The target is competence protein ComEA from Alphaproteobacteria, possibly a single domain of it: MTESRSVDVNTASADELDALPGPRGHGPEIVRYRDERGGFTDLRQLEEVPGLAGKVDGINAALTIGDR

The starting binder is an antibody Fv: VH: QVQLVQSGAEVKKPGASVKVSCKAFGYTLTDGYMHWVRQAPGQGLEWVGWIDLGDVKTRYAQKFQGRVTMTRDTSISTAYMELSRLRSDDTAVYYCARNLGGSDLGIMAYWGQGTMVTVSS VL: DIQMTQSPSSVSASVGDRVTIACQASQSVYSFLNWYQQRPGKAPQLLIYKASTLASGVPSRFSGSGSGTDFTLTINSLQPEDFATYYCQQYFSSPYTFGGGTKLEIK

The two are predicted to dock like this:
Amino acid sequence: MTESRSVDVNTASADELDALPGPRGHGPEIVRYRDERGGFTDLRQLEEVPGLAGKVDGINAALTIGDR
Amino acid sequence: QVQLVQSGAEVKKPGASVKVSCKAFGYTLTDGYMHWVRQAPGQGLEWVGWIDLGDVKTRYAQKFQGRVTMTRDTSISTAYMELSRLRSDDTAVYYCARNLGGSDLGIMAYWGQGTMVTVSS
Amino acid sequence: DIQMTQSPSSVSASVGDRVTIACQASQSVYSFLNWYQQRPGKAPQLLIYKASTLASGVPSRFSGSGSGTDFTLTINSLQPEDFATYYCQQYFSSPYTFGGGTKLEIK
């Protein structure tokens, strides 16, 4: 069994992201950036999301990148 | 301080193309987003699209898809919008607008003076 | 496409008045909402971004509020230079649609 549930950054809703302690408060900005840019291919791209620069190491542990 | 200076007014016939330039002063066009917005005489504002100045990725409003091309030339700090197959309802002032910061994609903080494009037979 | 509806389409007010302008989105745009001022013959100028953050150099008599679908621009103590047209714009989802504008006339 894998660890506790990971959230796919490319399909999650803003509310699902805001339910996680790390990305809480950033869900709508993550979804907006994702949808405008055609998804994430690397979680370090979260550094480009407004409000997340310098915070990615603290929030990406519960996130995964699923295939589209 | 960011300053955007656009090319001069254009008069075109239906079916032609127009290429509007937007020259940046006070920085290079190597990151951030350039938006293009138009305003028909006496009307409101209409978003045309954006270009990512770093990787040249573009996003266009669907009504312009297939007729608009946005590019940039970093060596002369200039962005361009080309609109083809012009028709009379493309008559408008076309603005370039740069986003506020590198990652604040949709916040159009710095505007060019506008370029009037008139399409008439 | 997300439609943005502004009201009123025009307003006439006196210097010193408090004016409010409403903007409604057809679906939630969260706080991804800008306000612009456009004086006759000029390019738009950013007033407020992210619903409530004043852009650099904008007088404190301007304020923005709201989230989701309903937003308000407020001008406290209206000044003669505030004669202009005001536009809201959502930037949550492209195309980044604008409201139809509100023309403010000073009596």

The site is a mostly helical patch of the target. Its Pro28, Glu29 and Arg32 lie against aromatic side chains of VL, Glu36 meets both chains, and Arg37 forms salt bridges with VH Asp52 and VH Asp55. Binder residues are marked VH or VL, and unmarked residues belong to the target. Numbering runs sequentially along each chain, without an antibody scheme. All structures and effects on binding here are computed, not measured.

Problem: Could VH Val56Gly with VL Tyr91Lys cost the starting binder some of its grip on the target?

Solution: Yes, the predicted grip loosens greatly. VL Tyr91, in CDR-L3, rests against Arg32, while VH Val56 has no lasting contact. The mutant cannot be placed reliably on the target. Lysine may bring an unwelcome positive charge to Arg32, though glycine could also unsettle CDR-H2.

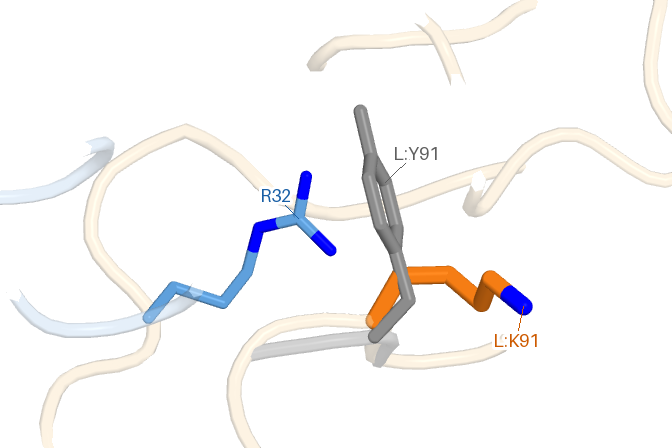
VL Tyr91Lys is laid onto the earlier pose beside Arg32, with the old side chain gray, the new one orange and target residues blue. These views use one predicted model apiece and draw its polar contacts as dashes; the text follows the consensus of the predictions, so the two can differ.

Problem: Describe the change in predicted affinity resulting from VH Ser103Pro/Leu105Ile with VL Phe32Gln.

Solution: Predicted affinity falls steeply, and the start remains the running best. There, VL Phe32 covers Pro28, Glu29 and Arg32, while in CDR-H3, VH Ser103 touches Glu48 and VH Leu105 touches Glu36. No dependable pose emerges for the mutant. Trading a broad ring for a flexible amide plausibly costs packing, but the VH substitutions may share the blame.

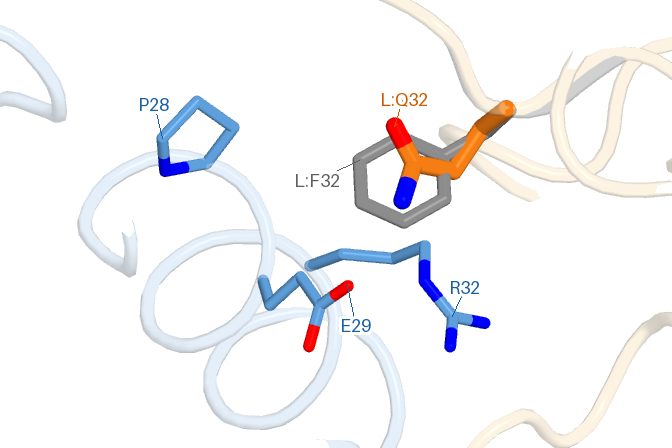
VL Phe32Gln is overlaid on the earlier pose with Pro28, Glu29 and Arg32.

Problem: Is VL Tyr91Ile/Ser93Leu likely to make the binder stickier toward the target?

Solution: Yes, likely stickier, and this mutant becomes the running best. Where the tyrosine packed against Arg32, VL Ile91 hydrogen-bonds to it through the backbone. VL Ser93 only grazed Glu36, whereas the larger leucine lies against Asp35.

Asp35 also gains a salt bridge with VH Arg59 and a hydrogen bond from the VL Ser94 backbone, and VL Tyr30 bonds to Asp15. VH Trp50 and VH Arg59 give up hydrogen bonds to Glu36. Together, the substitutions seem to reseat CDR-L3 around Asp35.

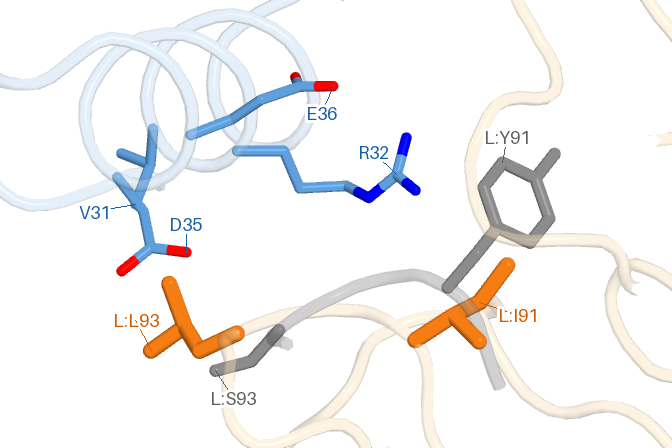
VL Tyr91Ile/Ser93Leu is shown with Val31, Arg32, Asp35 and Glu36.

Problem: Could VH Lys57Arg/Asn99Ile/Leu105Pro weaken the binder's grip?

Solution: No, the modelled grip tightens, and all three substitutions are carried forward. In CDR-H2, VH Arg57 packs against Arg37 as the lysine did, despite their like charges, but its hydrogen bond goes to the backbone of Glu36 instead of Arg37. VH position 99 has no stable contact before or after, and VH Pro105 drops the leucine's packing on Glu36. Arg37 also loses its bonds to VH Tyr33 and VH Asp52. These contacts do not explain the gain; proline may help by stiffening CDR-H3.

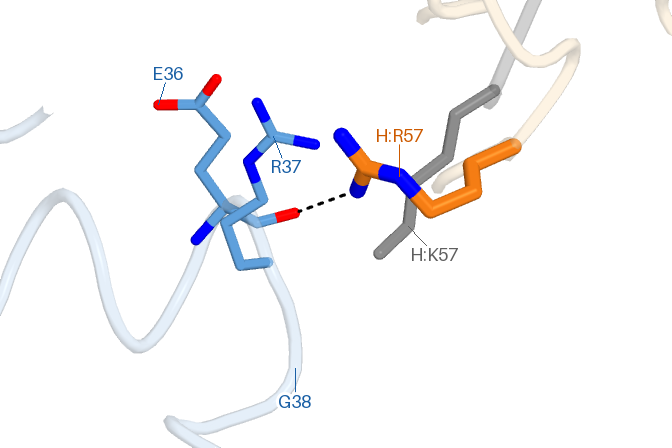
VH Lys57Arg appears with Glu36, Arg37 and Gly38.

Problem: How does predicted affinity respond to VH Tyr33Asp/Met108Leu?

Solution: It falls sharply. VH Tyr33, in CDR-H1, packs against Glu36 and hydrogen-bonds to it, and aspartate does neither. VH position 108 stays out of steady contact. New contacts from VH Arg59 to Glu36 and from the VH Pro105 backbone to Arg32 do not compensate. A carboxylate near Glu36 is probably repelled.

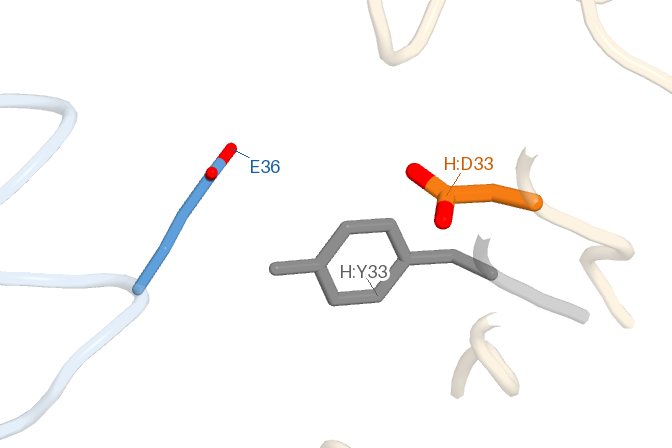
VH Tyr33Asp is shown with Glu36.

Problem: Is VL Tyr30Ile/Ser94Arg likely to give a stickier binder?

Solution: No, likely a far less sticky one, with no trustworthy pose. In the running best, VL Tyr30 of CDR-L1 lies on Ala14 and Pro28 and bonds to Asp15, while VL Ser94 holds Asp35 through both backbone and hydroxyl. Isoleucine lacks tyrosine's reach and hydroxyl, and arginine may be too bulky beside Asp35 despite its complementary charge.

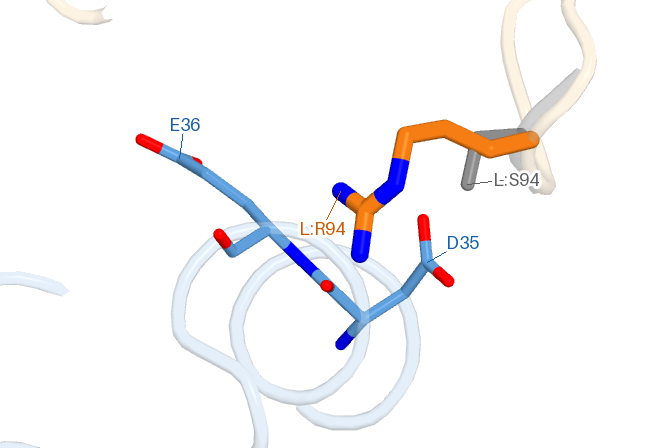
VL Ser94Arg is laid onto the earlier pose with Asp35 and Glu36.

Problem: Could VL Ile91Val/Ser94Phe cost the binder some grip?

Solution: Yes, the computed grip loosens severely, and the mutant's placement is uncertain. Valine could in principle keep the backbone bond that VL Ile91 makes to Arg32, but phenylalanine cannot replace the hydroxyl bond from VL Ser94 to Asp35. That makes the serine's loss the likelier cause, though it is not tested alone.

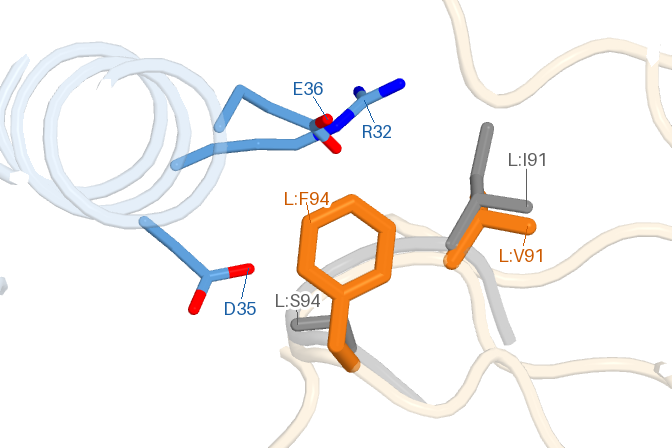
VL Ile91Val/Ser94Phe appears with Arg32, Asp35 and Glu36.

Problem: Describe the effect of VH Arg59Ile with VL Tyr96Met on predicted affinity.

Solution: Predicted affinity drops a long way. VH Arg59 offers Asp35 a salt bridge and a hydrogen bond to its backbone, neither of which an isoleucine side chain can supply. VL Tyr96 only brushes Asp35, though its ring may support the neighbouring loops. Without a credible pose, both explanations are tentative.

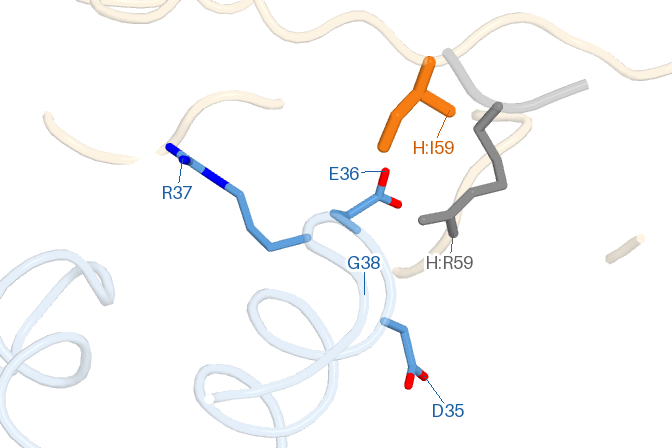
VH Arg59Ile is shown with Asp35, Glu36, Arg37 and Gly38.

Problem: Is VH Arg57Ala with VL Leu93Ile likely to make the binder stickier?

Solution: No, likely much less sticky, and no clear binding arrangement is found. Alanine is too short to reproduce the bond from VH Arg57 to the Glu36 backbone or its packing along Arg37. Isoleucine branches closer to the backbone than VL Leu93 and may fit less well against Asp35.

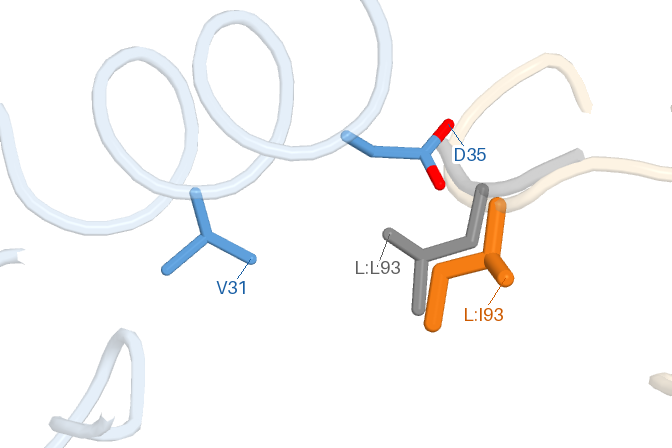
VL Leu93Ile is overlaid on the earlier pose with Val31 and Asp35.

Problem: Could VH Tyr33Phe/Ser103Lys loosen the binder's hold?

Solution: No, the predicted hold stays about as before, and the running best is unchanged. VH Phe33 keeps the packing on Glu36 without the hydrogen bond. VH Ser103 skimmed Glu36, while the lysine puts a positive charge near Arg37. Unless the two effects cancel, the tyrosine hydroxyl appears dispensable.

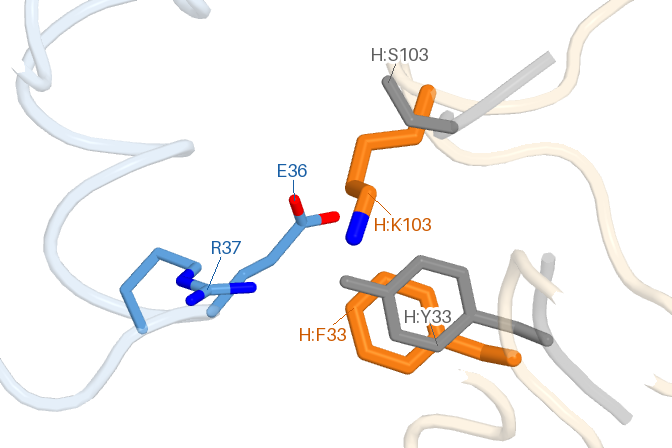
VH Tyr33Phe/Ser103Lys appears with Glu36 and Arg37.

Problem: Describe the change in predicted affinity resulting from VH Tyr33Leu/Met108Leu.

Solution: Predicted affinity rises, making this the running best. VH Leu33 only grazes Glu36, giving up the tyrosine's bond and packing, and VH Leu108, like the methionine, has no regular contact. Elsewhere, VH Arg57 gains a salt bridge with Glu36 and VH Pro105 settles against Arg32, although VH Asp55 loses its bridge to Arg37 and VL Lys50 comes near the like-charged Arg32.

The earlier VH Tyr33Asp/Met108Leu mutant differs only at VH position 33, so leucine is clearly preferred to aspartate there. The gain over the previous running best could come from either substitution.

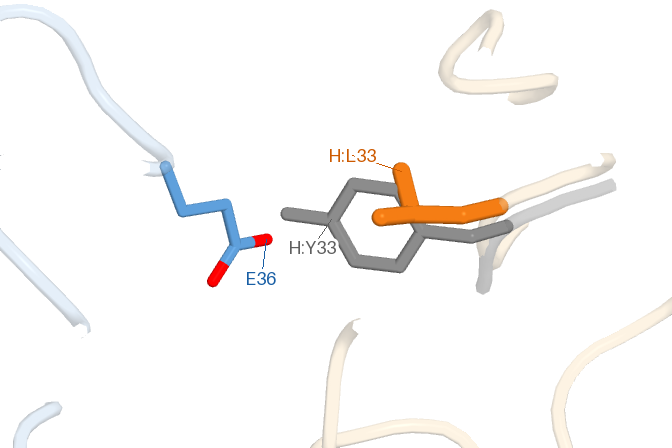
VH Tyr33Leu is shown with Glu36.

Problem: Is VH Arg57Asp/Pro105Glu/Gly106Tyr likely to increase stickiness?

Solution: No, the binder is likely far less sticky, and its pose is unresolved. Replacing VH Arg57 turns the salt-bridge partner of Glu36 into a like charge. VH Pro105 packs against Arg32 and Glu36, where glutamate might attract one but repel the other. VH Gly106 just reaches Arg32 and may leave no room for a ring.

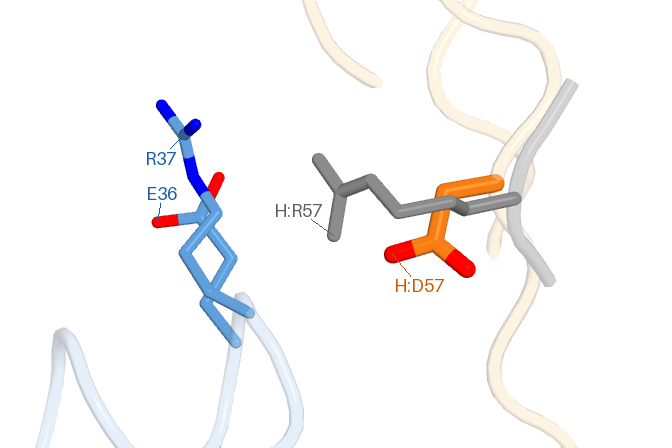
VH Arg57Asp is laid onto the earlier pose with Glu36 and Arg37.

Problem: Could VH Arg59Tyr with VL Leu93Met cost the binder some of its grip?

Solution: Yes, the modelled grip loosens greatly. VH Arg59 bonds to the backbones of Asp35 and Glu36, whereas tyrosine finds no lasting contact. VL Met93 merely brushes Val31 and Asp35 in place of leucine's packing on Asp35, and the bridge from VH Arg57 to Glu36 disappears. Both replacements of VH Arg59 accompany large losses, suggesting that a long hydrogen-bond donor suits this spot, though neither comes alone.

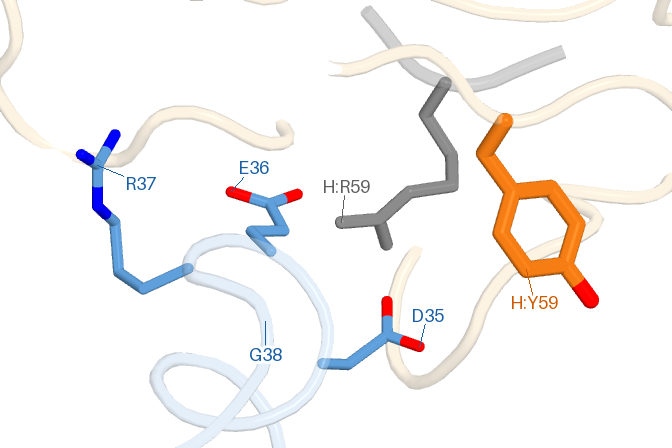
VH Arg59Tyr appears with Asp35, Glu36, Arg37 and Gly38.

Problem: What happens to predicted affinity with VL Phe92Ile/Ser94Met?

Solution: It falls heavily, leaving no convincing pose. VL Phe92 spreads across Pro28, Val31 and Arg32, a surface that isoleucine probably covers less well. Methionine removes the VL Ser94 hydroxyl that bonds to Asp35 and, like arginine and phenylalanine before it, adds bulk there.

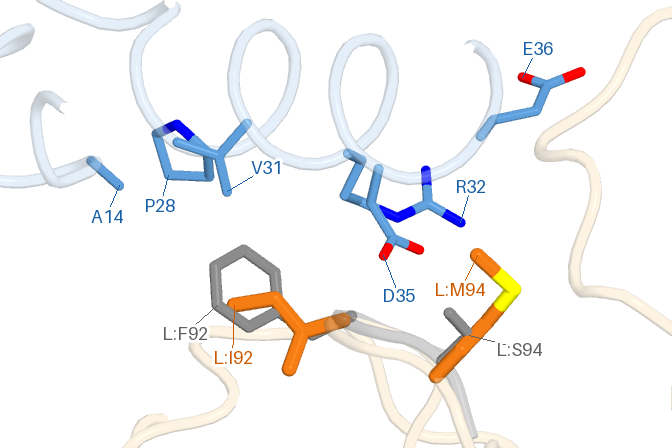
VL Phe92Ile/Ser94Met is overlaid on the earlier pose with Ala14, Pro28, Val31, Arg32, Asp35 and Glu36.

Problem: Is VH Leu33Asn with VL Phe92Tyr likely to make the binder stickier?

Solution: No, likely less sticky. VH Asn33 hydrogen-bonds to Glu36, which leucine hardly reached, and VL Tyr92 keeps the ring contacts with Pro28, Val31 and Arg32. VH Asp55 regains its bridge to Arg37, while VH Pro105 loses its packing on Arg32. The added polar groups may cost more to strip of water than their bonds repay.

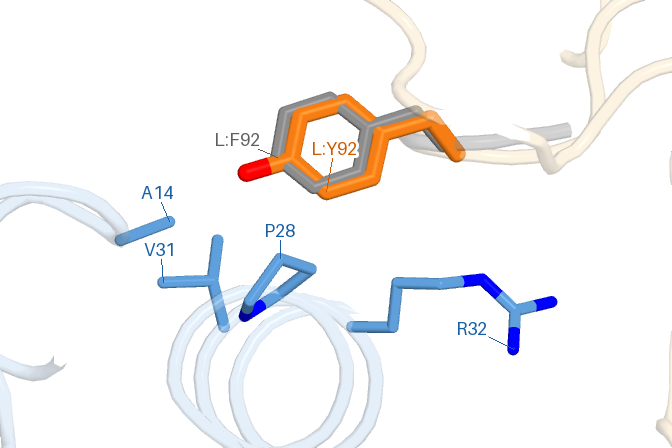
VL Phe92Tyr is shown with Ala14, Pro28, Val31 and Arg32.

Problem: Could VH Pro105Asn with VL Ser94Thr weaken the grip?

Solution: Yes, the predicted grip loosens. VL Thr94 preserves both of serine's bonds to Asp35, but VH Asn105 only skims Arg32, where proline packed against both Arg32 and Glu36. VH Arg57 loses its hydrogen bond and salt bridge to Glu36, and relief of the like-charge approach between VH Asp52 and Glu36 does not make up for this. The contacts point toward the proline's loss without clearing threonine.

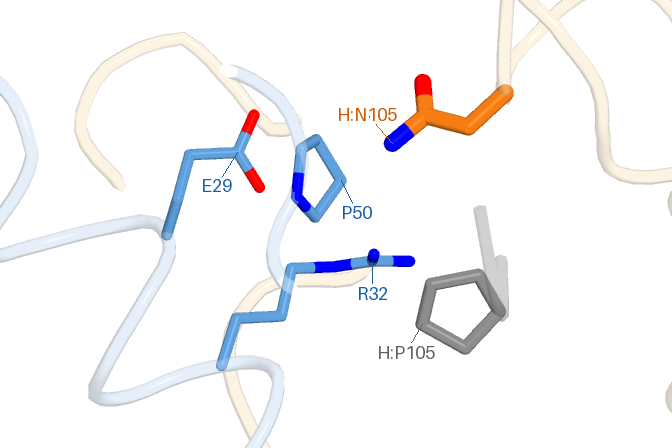
VH Pro105Asn appears with Glu29, Arg32 and Pro50, the old binder laid onto the new pose.

The overall best carries VH Tyr33Leu/Lys57Arg/Asn99Ile/Leu105Pro/Met108Leu and VL Tyr91Ile/Ser93Leu. It is predicted to bind far better than the start, with a confidently modelled interface.

Its sequence is: VH: QVQLVQSGAEVKKPGASVKVSCKAFGYTLTDGLMHWVRQAPGQGLEWVGWIDLGDVRTRYAQKFQGRVTMTRDTSISTAYMELSRLRSDDTAVYYCARILGGSDPGILAYWGQGTMVTVSS VL: DIQMTQSPSSVSASVGDRVTIACQASQSVYSFLNWYQQRPGKAPQLLIYKASTLASGVPSRFSGSGSGTDFTLTINSLQPEDFATYYCQQIFLSPYTFGGGTKLEIK

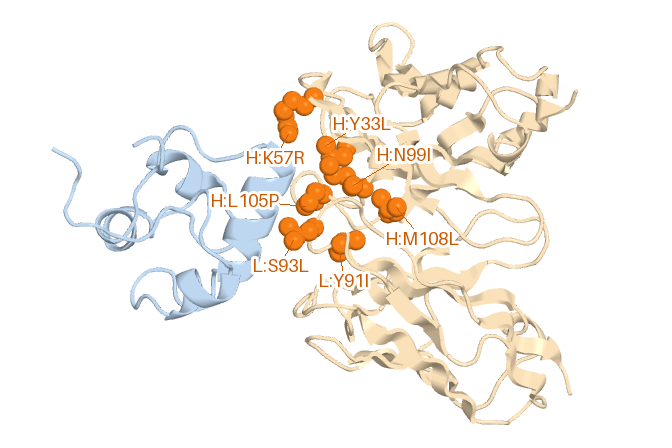
The whole final complex shows the target in pale blue and the binder in pale orange, with side chains that differ from the start as orange spheres.

Against this target, the predictions favor aromatic cover over the helix from Pro28 to Arg32, supplied by VL Phe32, VL Phe92 and VL Tyr30, which also bonds to Asp15. Arg32 is further held by the backbone of VL Ile91, the acid of VH Asp104 and the compact ring of VH Pro105. Around Asp35 and Glu36, they favor a small hydroxyl side chain at VL 94, leucine at VL 93 and arginines at VH 57 and VH 59, with VH Trp50 packing alongside and a nonpolar residue such as leucine at VH 33.

The predictions argue against new acids near Glu36, lysine at VL 91, bulk at VL 94 and removal of the rings over Pro28. An extra hydrogen bond or a salt bridge to Arg37 does not guarantee a gain. Because the substitutions come in groups, most of these single-position preferences remain inferences.